The target is a four helix bundle protein from Bacteroidota.

Target sequence: MRDYKKLEVWNMAVDLSVEVYQATSVFPKSELYGITSQIQRAVISIPSNISEGVGRETEKQFSQYLHFAYGFACELETQLIIANRLEHLSDDSFNSITEKLIHLQKKIFNLNKLLNKQS

Starting nanobody, numbered sequentially along its chain: QVQLQESGGGLVQAGGSLRLSCAASGRTSGLSVYGWFRKAPGKEREFVAAIIGIRGSTYYADSVKGRFAFSRDNAKNTVYLQMNSLKPEDTAVYYCVADEAGFDPDDSENPDAYWGQGTQVTVSS

In silico complex, binder last:
């Protein structure tokens, strides 16, 4: 049985999710069901798709779920940029979180690139 | 933190075989991917093979597919590259690589990965 909790890209995504929830907790109440909710949903989708991919039967299916996770990581980056331009997210928090998000994007992409090599 | 030590290189005639070993030590529990790259004289390091630990799947460069076999012994924290039907163009320093998440097979440097010191393989015609 595959234990996705041992996969480092999953752990990185979970840790990032906690950090993003903490950072968005100080957003204005007017955004509670707006950009706050959207950011929180996107960031949780990253580790959720990674773990689902690990549970799938084929390498092709695993790759497909890594593509989904990568897509949510790009969606999250867009939303963080918007939150920073709205001044909801400080420059320091934005830079710290996006550095980790870009690193995670790179690792998901690289892992998927390895999966696409012929066995 | 993580140290990789290659062994098993040497001189072999074309058509022969060698088995490379890479022993990992230190904080190895976080490593998700192991691989091999090689550097021939006058060329950049190039991808040879990878194993993704959670799935046990192996992946190869086109130039070695069908001739090389990558395997892992989890109990010994060691990965192996069985190299069969060796050709003079396989002559290179072979490097073991490991990463917590995933390395880029198209990047000759992979600065975030852990690298061994390399082992020389020489295939004579």
């Amino acid at each position: 049985m595959r234990d996705y909790k041992k996969l480092e890209v999953w752990n990185m995504a979970v840790d990032l999710s906690v950090e993003v929830y903490q950072a968005t907790s100080v957003f204005p109440k007017s955004e509670l069901y707006g950009i706050t909710s959207q950011i929180q949903r996107a960031v949780i989708s990253i580790p959720s798709n990674i773990s689902e991919g690990v549970g799938r039967e084929t390498e092709k299916q695993f790759s497909q779920y890594l593509h989904f996770a990568y897509g949510f990581a790009c969606e999250l980056e867009t939303q963080l940029i918007i939150a920073n331009r709205l001044e909801h997210l400080s420059d320091d928090s934005f830079n710290s979180i996006t550095e980790k998000l870009i690193h995670l994007q790179k690792k998901i992409f690289n892992l998927n690139k390895l999966l696409n090599k012929q066995s | 933190q993580v140290q990789l030590q290659e062994s098993g290189g040497g001189l072999v005639q074309a058509g022969g075989s060698l088995r490379l070993s890479c022993a990992a030590s230190g904080r190895t529990s976080g490593l998700s991917v192991y691989g091999w790259f090689r550097k021939a004289p006058g060329k950049e390091r190039e991808f040879v093979a990878a194993i993704i630990g959670i799935r046990g799947s192996t992946y190869y460069a086109d130039s070695v597919k069908g001739r090389f076999a990558f395997s892992r012994d989890n109990a010994k924290n060691t990965v192996y590259l069985q190299m069969n039907s060796l050709k003079p163009e396989d002559t290179a320093v072979y490097y073991c690589v490991a990463d917590e998440a995933g390395f880029d097979p198209d990047d000759s440097e992979n600065p975030d990965a852990y690298w061994g010191q390399g082992t020389q393989v020489t295939v004579s015609s």

All structures and effects on binding described here are computed predictions, not laboratory measurements.

The first variant carries Y59R, in CDR2. In the starting template, the binder's Y59 hydrogen bonds to the target's E59 and rests against its L114, L115 and K117. The predicted effect is favorable for binding. Arginine forms a salt bridge with E59, hydrogen bonds to the backbone of L115 and K117, and packs against both and S119. Its long, positive side chain probably suits a site offering both an acid and backbone oxygens. Y59R enters the template.

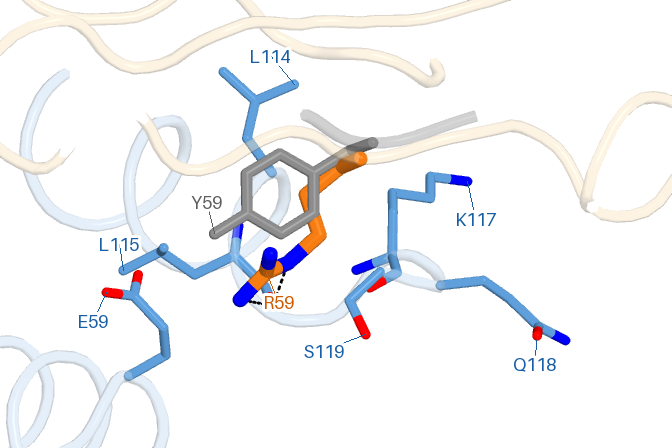
Y59R, with the old side chain in gray, the new one in orange, and target residues E59, L114, L115 and K117 to S119 in blue. Only one of the repeated predictions is pictured each time, with dashes for its possible hydrogen bonds; the text counts only contacts that most of the models share.

P111E replaces a CDR3 proline that has no lasting contact with the target. The short version of the prediction: likely no change in binding. Glutamate finds no steady partner either, which may be why the added charge matters so little. The template keeps P111.

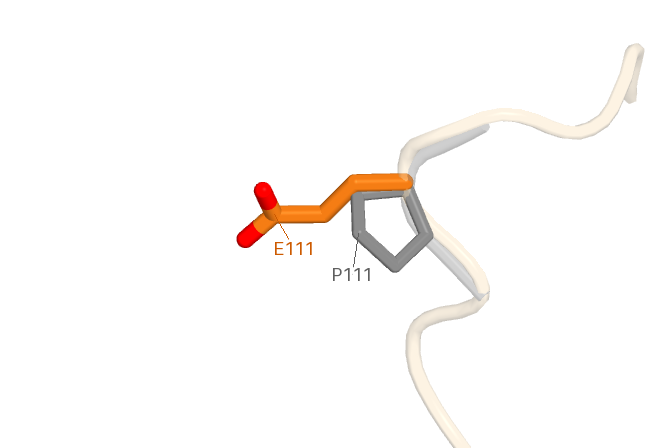
P111E, with no target residue near enough to be drawn.

D104E lengthens a CDR3 aspartate that lies against the target's N110 and K113 and forms a salt bridge with the latter. Carrying this edit, the binder is predicted to bind far worse than the template. Glutamate keeps the salt bridge but leaves N110, and the neighboring binder residue F103 comes off the target's L114. The charge is unchanged, so the extra length probably disturbs how the loop sits. D104 stays.

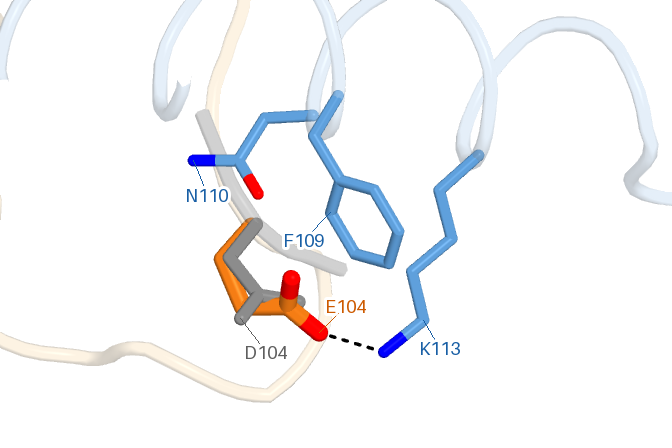
D104E beside target residues F109, N110 and K113.

F103I changes the CDR3 phenylalanine that packs against the target's L114. The edit is expected to impair binding. Isoleucine only grazes N110 and L114, and the binder's I52 loses contact with the target's L111. Hydrophobic character alone seems insufficient here, since a shorter, branched side chain cannot cover the leucine as a broad ring does. The template retains F103.

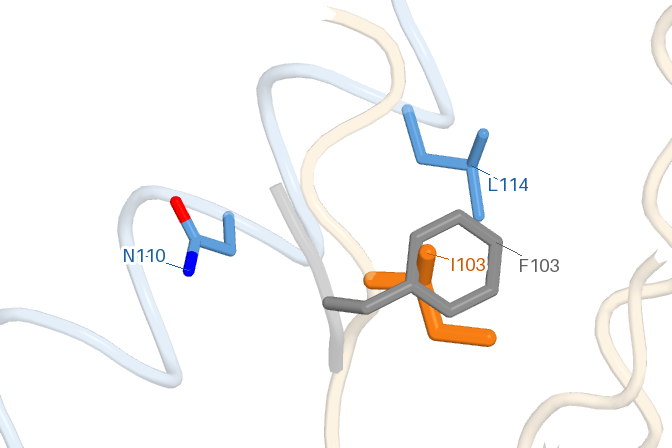
F103I beside target residues N110 and L114.

In CDR2, I54N edits an isoleucine that touches the target's D3, L7, V54 and F62. Modelled binding to the target under this edit is impaired. Asparagine makes only faint contact with L7, V54 and F62. These residues form a nonpolar patch, where an amide would likely give up water without finding hydrogen bond partners in return. I54 is kept.

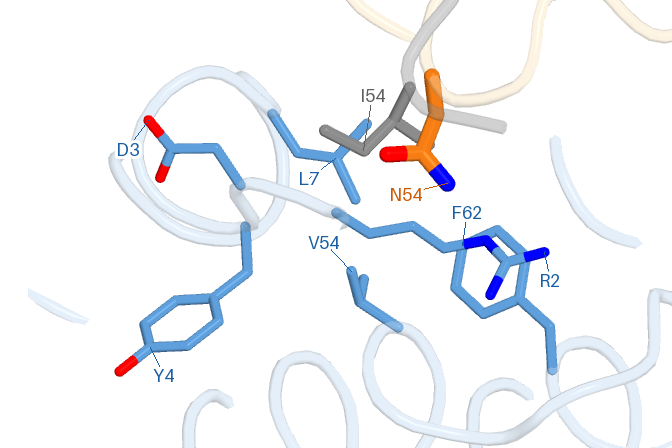
I54N among target residues R2, D3, Y4, L7, V54 and F62.

G53T adds a side chain to the adjacent CDR2 glycine, which makes no steady contact with the target. The computed binding verdict: improved. Threonine has no steady target contact either, so the contacts do not explain the gain. It may restrict the flexibility of the loop carrying the binder's I52, I54 and R55, but that is conjecture. G53T joins Y59R in the template.

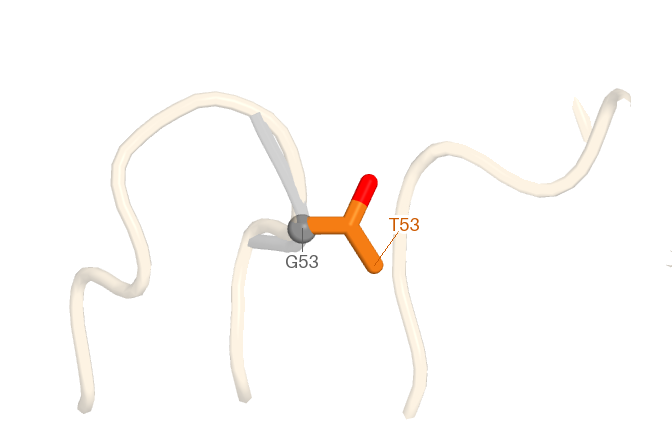
G53T, with no target residue close enough to appear.

D106I replaces a CDR3 aspartate that forms salt bridges with the target's K113 and K117. The predicted effect is strongly unfavorable for binding. Isoleucine makes no lasting contact, the binder's D104 loses its own salt bridge to K113, and its P105 leaves both lysines. The aspartate appears to anchor this whole stretch of loop to a positive surface, which a hydrocarbon side chain cannot do. D106 remains.

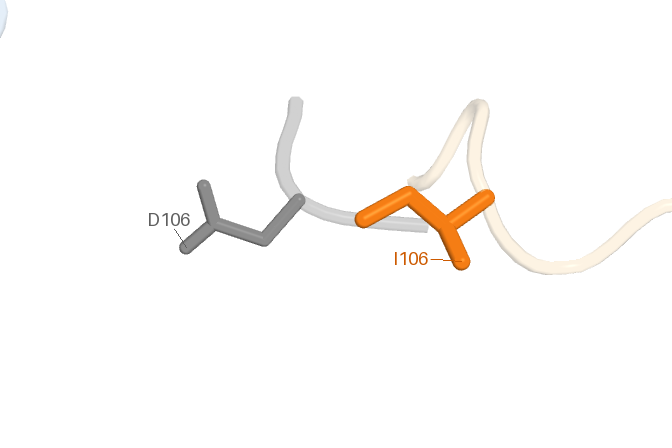
D106I, with the old binder laid onto the new pose and no target residue within drawing range.

R59Q changes the binder's arginine that pairs with the target's E59 and hydrogen bonds to the backbone of L115 and K117. In short, the prediction is much worse binding. Glutamine bonds to the backbone of L115 and Q118 but has no salt bridge, and the binder's framework residues Y60, D62 and K65 lose contacts with Q118. Losing the link to E59 probably also unsettles the target's C-terminal tail against the framework. The template keeps R59.

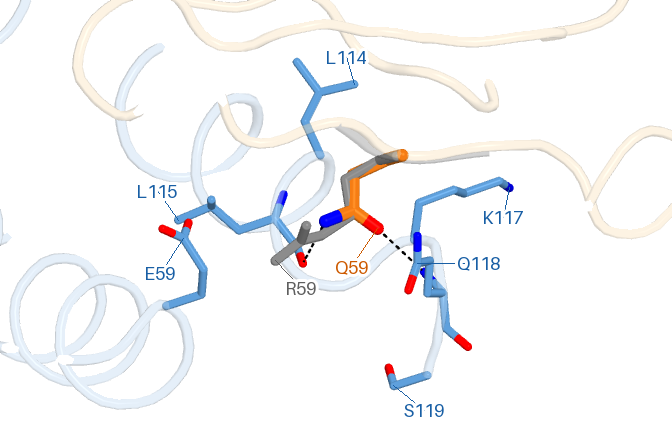
R59Q beside target residues E59, L114, L115 and K117 to S119.

G102S edits a CDR3 glycine whose backbone hydrogen bonds to the target's K107. With this edit, the binder is predicted to bind better than the template. Serine preserves that bond, adds one from its hydroxyl to the K107 backbone, and packs against N110 and L111. A small polar side chain seems to fill spare room along the helix, outweighing the loss of salt bridges from the binder's D112 to the target's K106 and K107. G102S is carried forward.

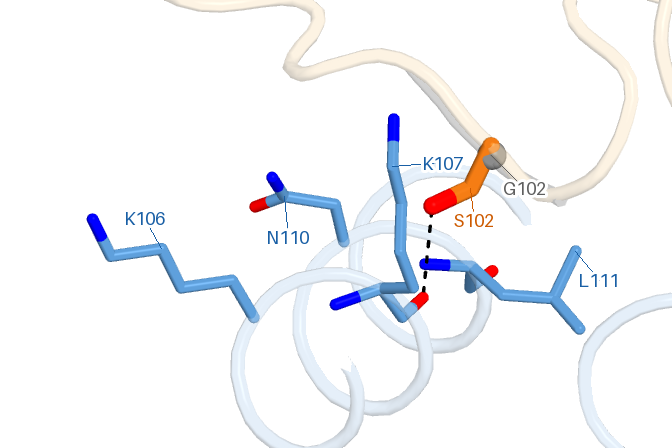
G102S beside target residues K106, K107, N110 and L111.

R55G removes a CDR2 side chain with many partners. The arginine forms a salt bridge with the target's E59, hydrogen bonds to the backbone of its V54, R56, E57 and T58, and packs against F62 and the like-charged R2. The edit is expected to weaken binding. Glycine merely brushes R2, and the binder's I54 loses the target's F62. Any relief from repulsion is apparently too small to repay the lost polar network. R55 stays.

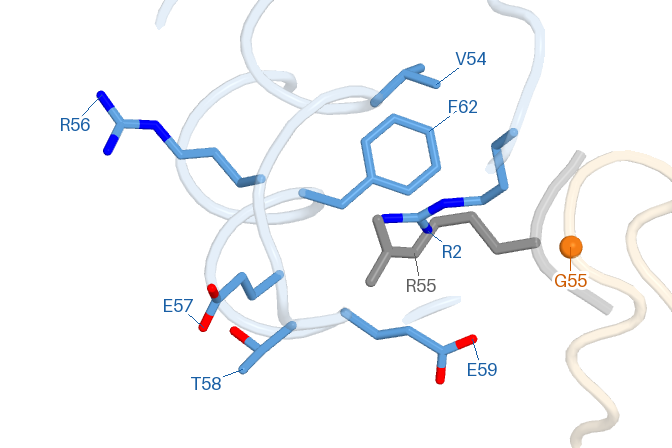
R55G with target residues R2, V54, R56 to E59 and F62.

S102V replaces the binder's new serine, which hydrogen bonds to the target's K107 and touches N110 and L111. Predicted binding under this edit is reduced. Valine packs against N110, L111 and L114, but its backbone now bonds to N110 instead of K107, and the binder's E100 and A101 leave the target's E8. A branched side chain without a hydroxyl probably shifts the loop, at a cost the extra packing does not recover. S102 is retained.

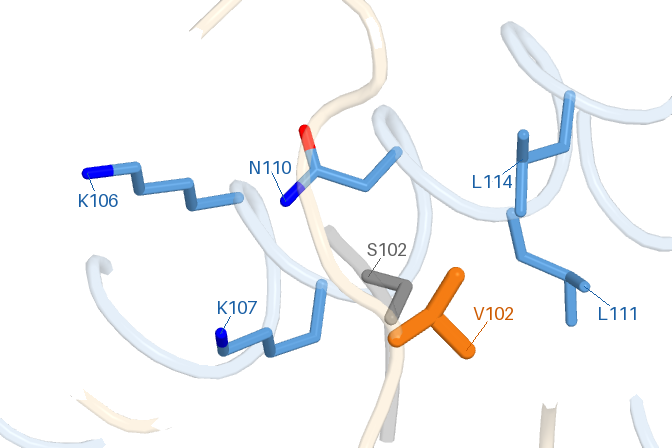
S102V beside target residues K106, K107, N110, L111 and L114.

In CDR1, S32R changes a serine that hydrogen bonds to the backbone of the target's E8. The modelled binding verdict: worsened. Arginine bonds to the backbone of the target's K6 instead and lies against that residue. It may be too long to reproduce the serine's close bond, and it brings positive charge near a lysine. The template keeps S32.

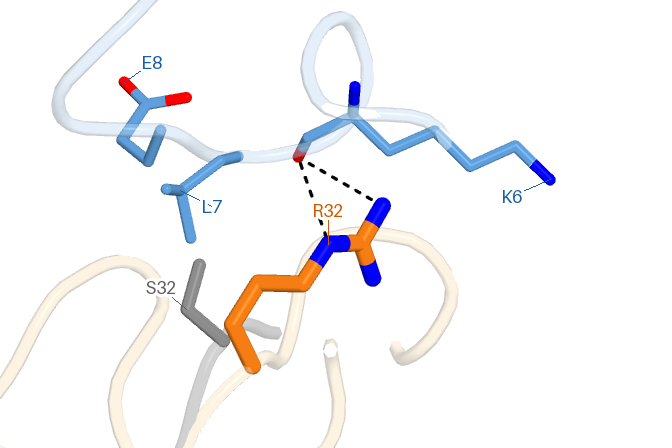
S32R beside target residues K6, L7 and E8.

V33Y enlarges the CDR1 valine that rests on the target's L114. The computed effect is highly unfavorable for binding. Tyrosine packs against L111 instead, while the binder's S32, I52 and I54 lose their contacts with the target's E8, L114 and L7, respectively. Losses across both CDR1 and CDR2 suggest that the ring is too bulky and pushes neighboring residues off the target. V33 stays.

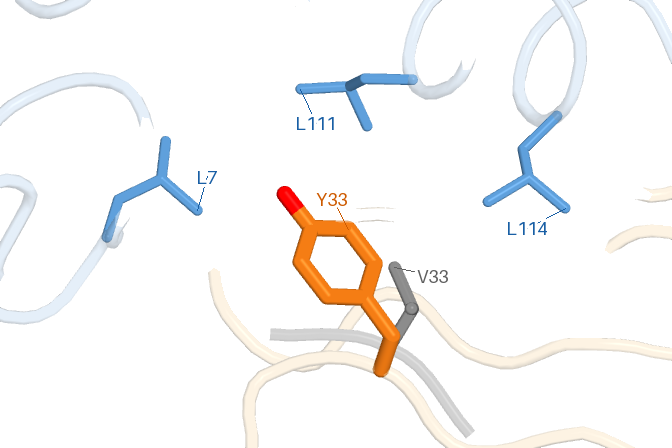
V33Y among target residues L7, L111 and L114.

R59N puts a short amide in place of the binder's arginine, which links the target's E59 to the backbone of L115 and K117. The prediction, in brief: likely worse binding. Asparagine bonds to the backbone of L114, L115 and K117 but does not engage E59, and the binder's Y60 and D62 lose their hydrogen bonds to Q118. As with glutamine, backbone bonds alone do not seem to replace the charge pair. R59 is kept.

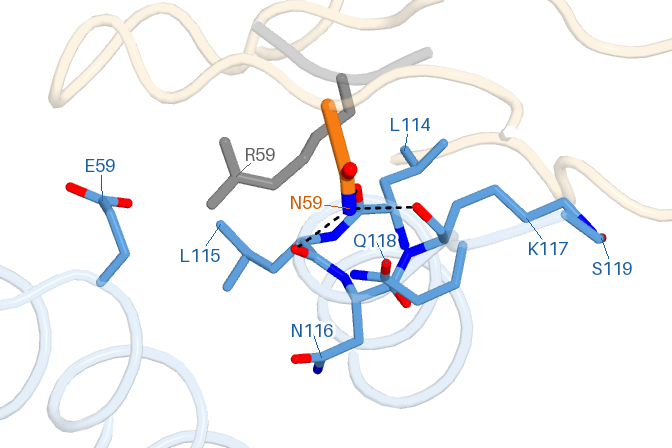
R59N beside target residues E59 and L114 to S119.

R59I offers a nonpolar substitute for the same arginine, with its salt bridge to the target's E59 and its packing on L115, K117 and S119. Carrying this edit, the binder is expected to bind worse than the template. Isoleucine touches L114, K117 and Q118 without hydrogen bonding, and the binder's Y60 loses Q118 and S119. Among the residues tried here, only tyrosine and arginine engage E59, and arginine's charge probably gives it the advantage. R59 remains.

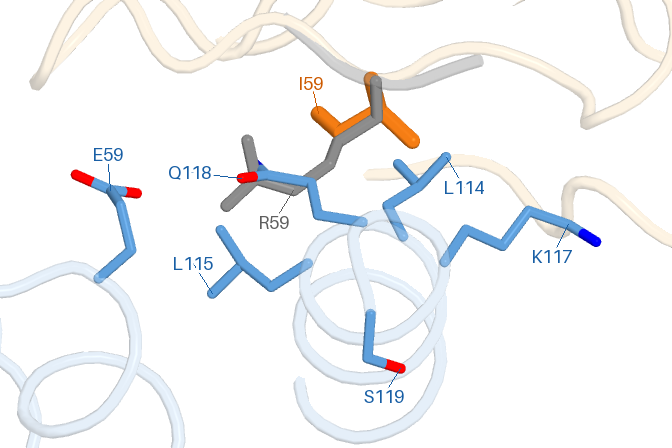
R59I beside target residues E59, L114, L115 and K117 to S119.

The best design overall combines G53T, Y59R and G102S. It has a confidently modelled interface and is predicted to bind far better than the starting nanobody.

Final sequence: QVQLQESGGGLVQAGGSLRLSCAASGRTSGLSVYGWFRKAPGKEREFVAAIITIRGSTRYADSVKGRFAFSRDNAKNTVYLQMNSLKPEDTAVYYCVADEASFDPDDSENPDAYWGQGTQVTVSS

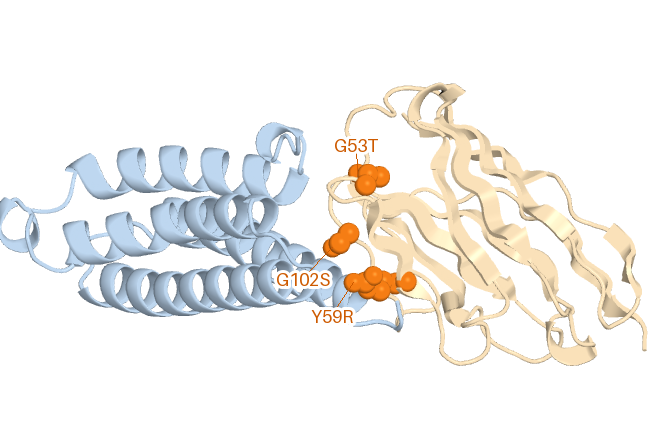
The final complex, with the target in pale blue, the binder in pale orange, and the side chains changed by G53T, Y59R and G102S as orange spheres.

Against this target, the predictions favor well-fitted nonpolar contacts accompanied by complementary charges. The target's L114 is best served by a compact valine at binder position 33 and an aromatic ring at 103, while its L7, V54 and F62 call for a hydrophobic residue such as isoleucine at 54. Arginines at binder positions 55 and 59 pair with the target's E59 and bond to nearby backbone, and aspartates at 104 and 106 meet its K113 and K117. Serines at binder positions 32 and 102 supply short hydrogen bonds to the backbone of the target's E8 and K107. Threonine is preferred to glycine at binder position 53 despite making no steady contact, and position 111 tolerates glutamate without benefit.

The predictions argue against removing the binder's charges at 55, 59 or 106, putting an amide at 54, or trading the ring at 103 for a branched chain. They also disfavor the larger side chains tried at 32, 33, 102 and 104, where even a single extra methylene, as in D104E, can be costly.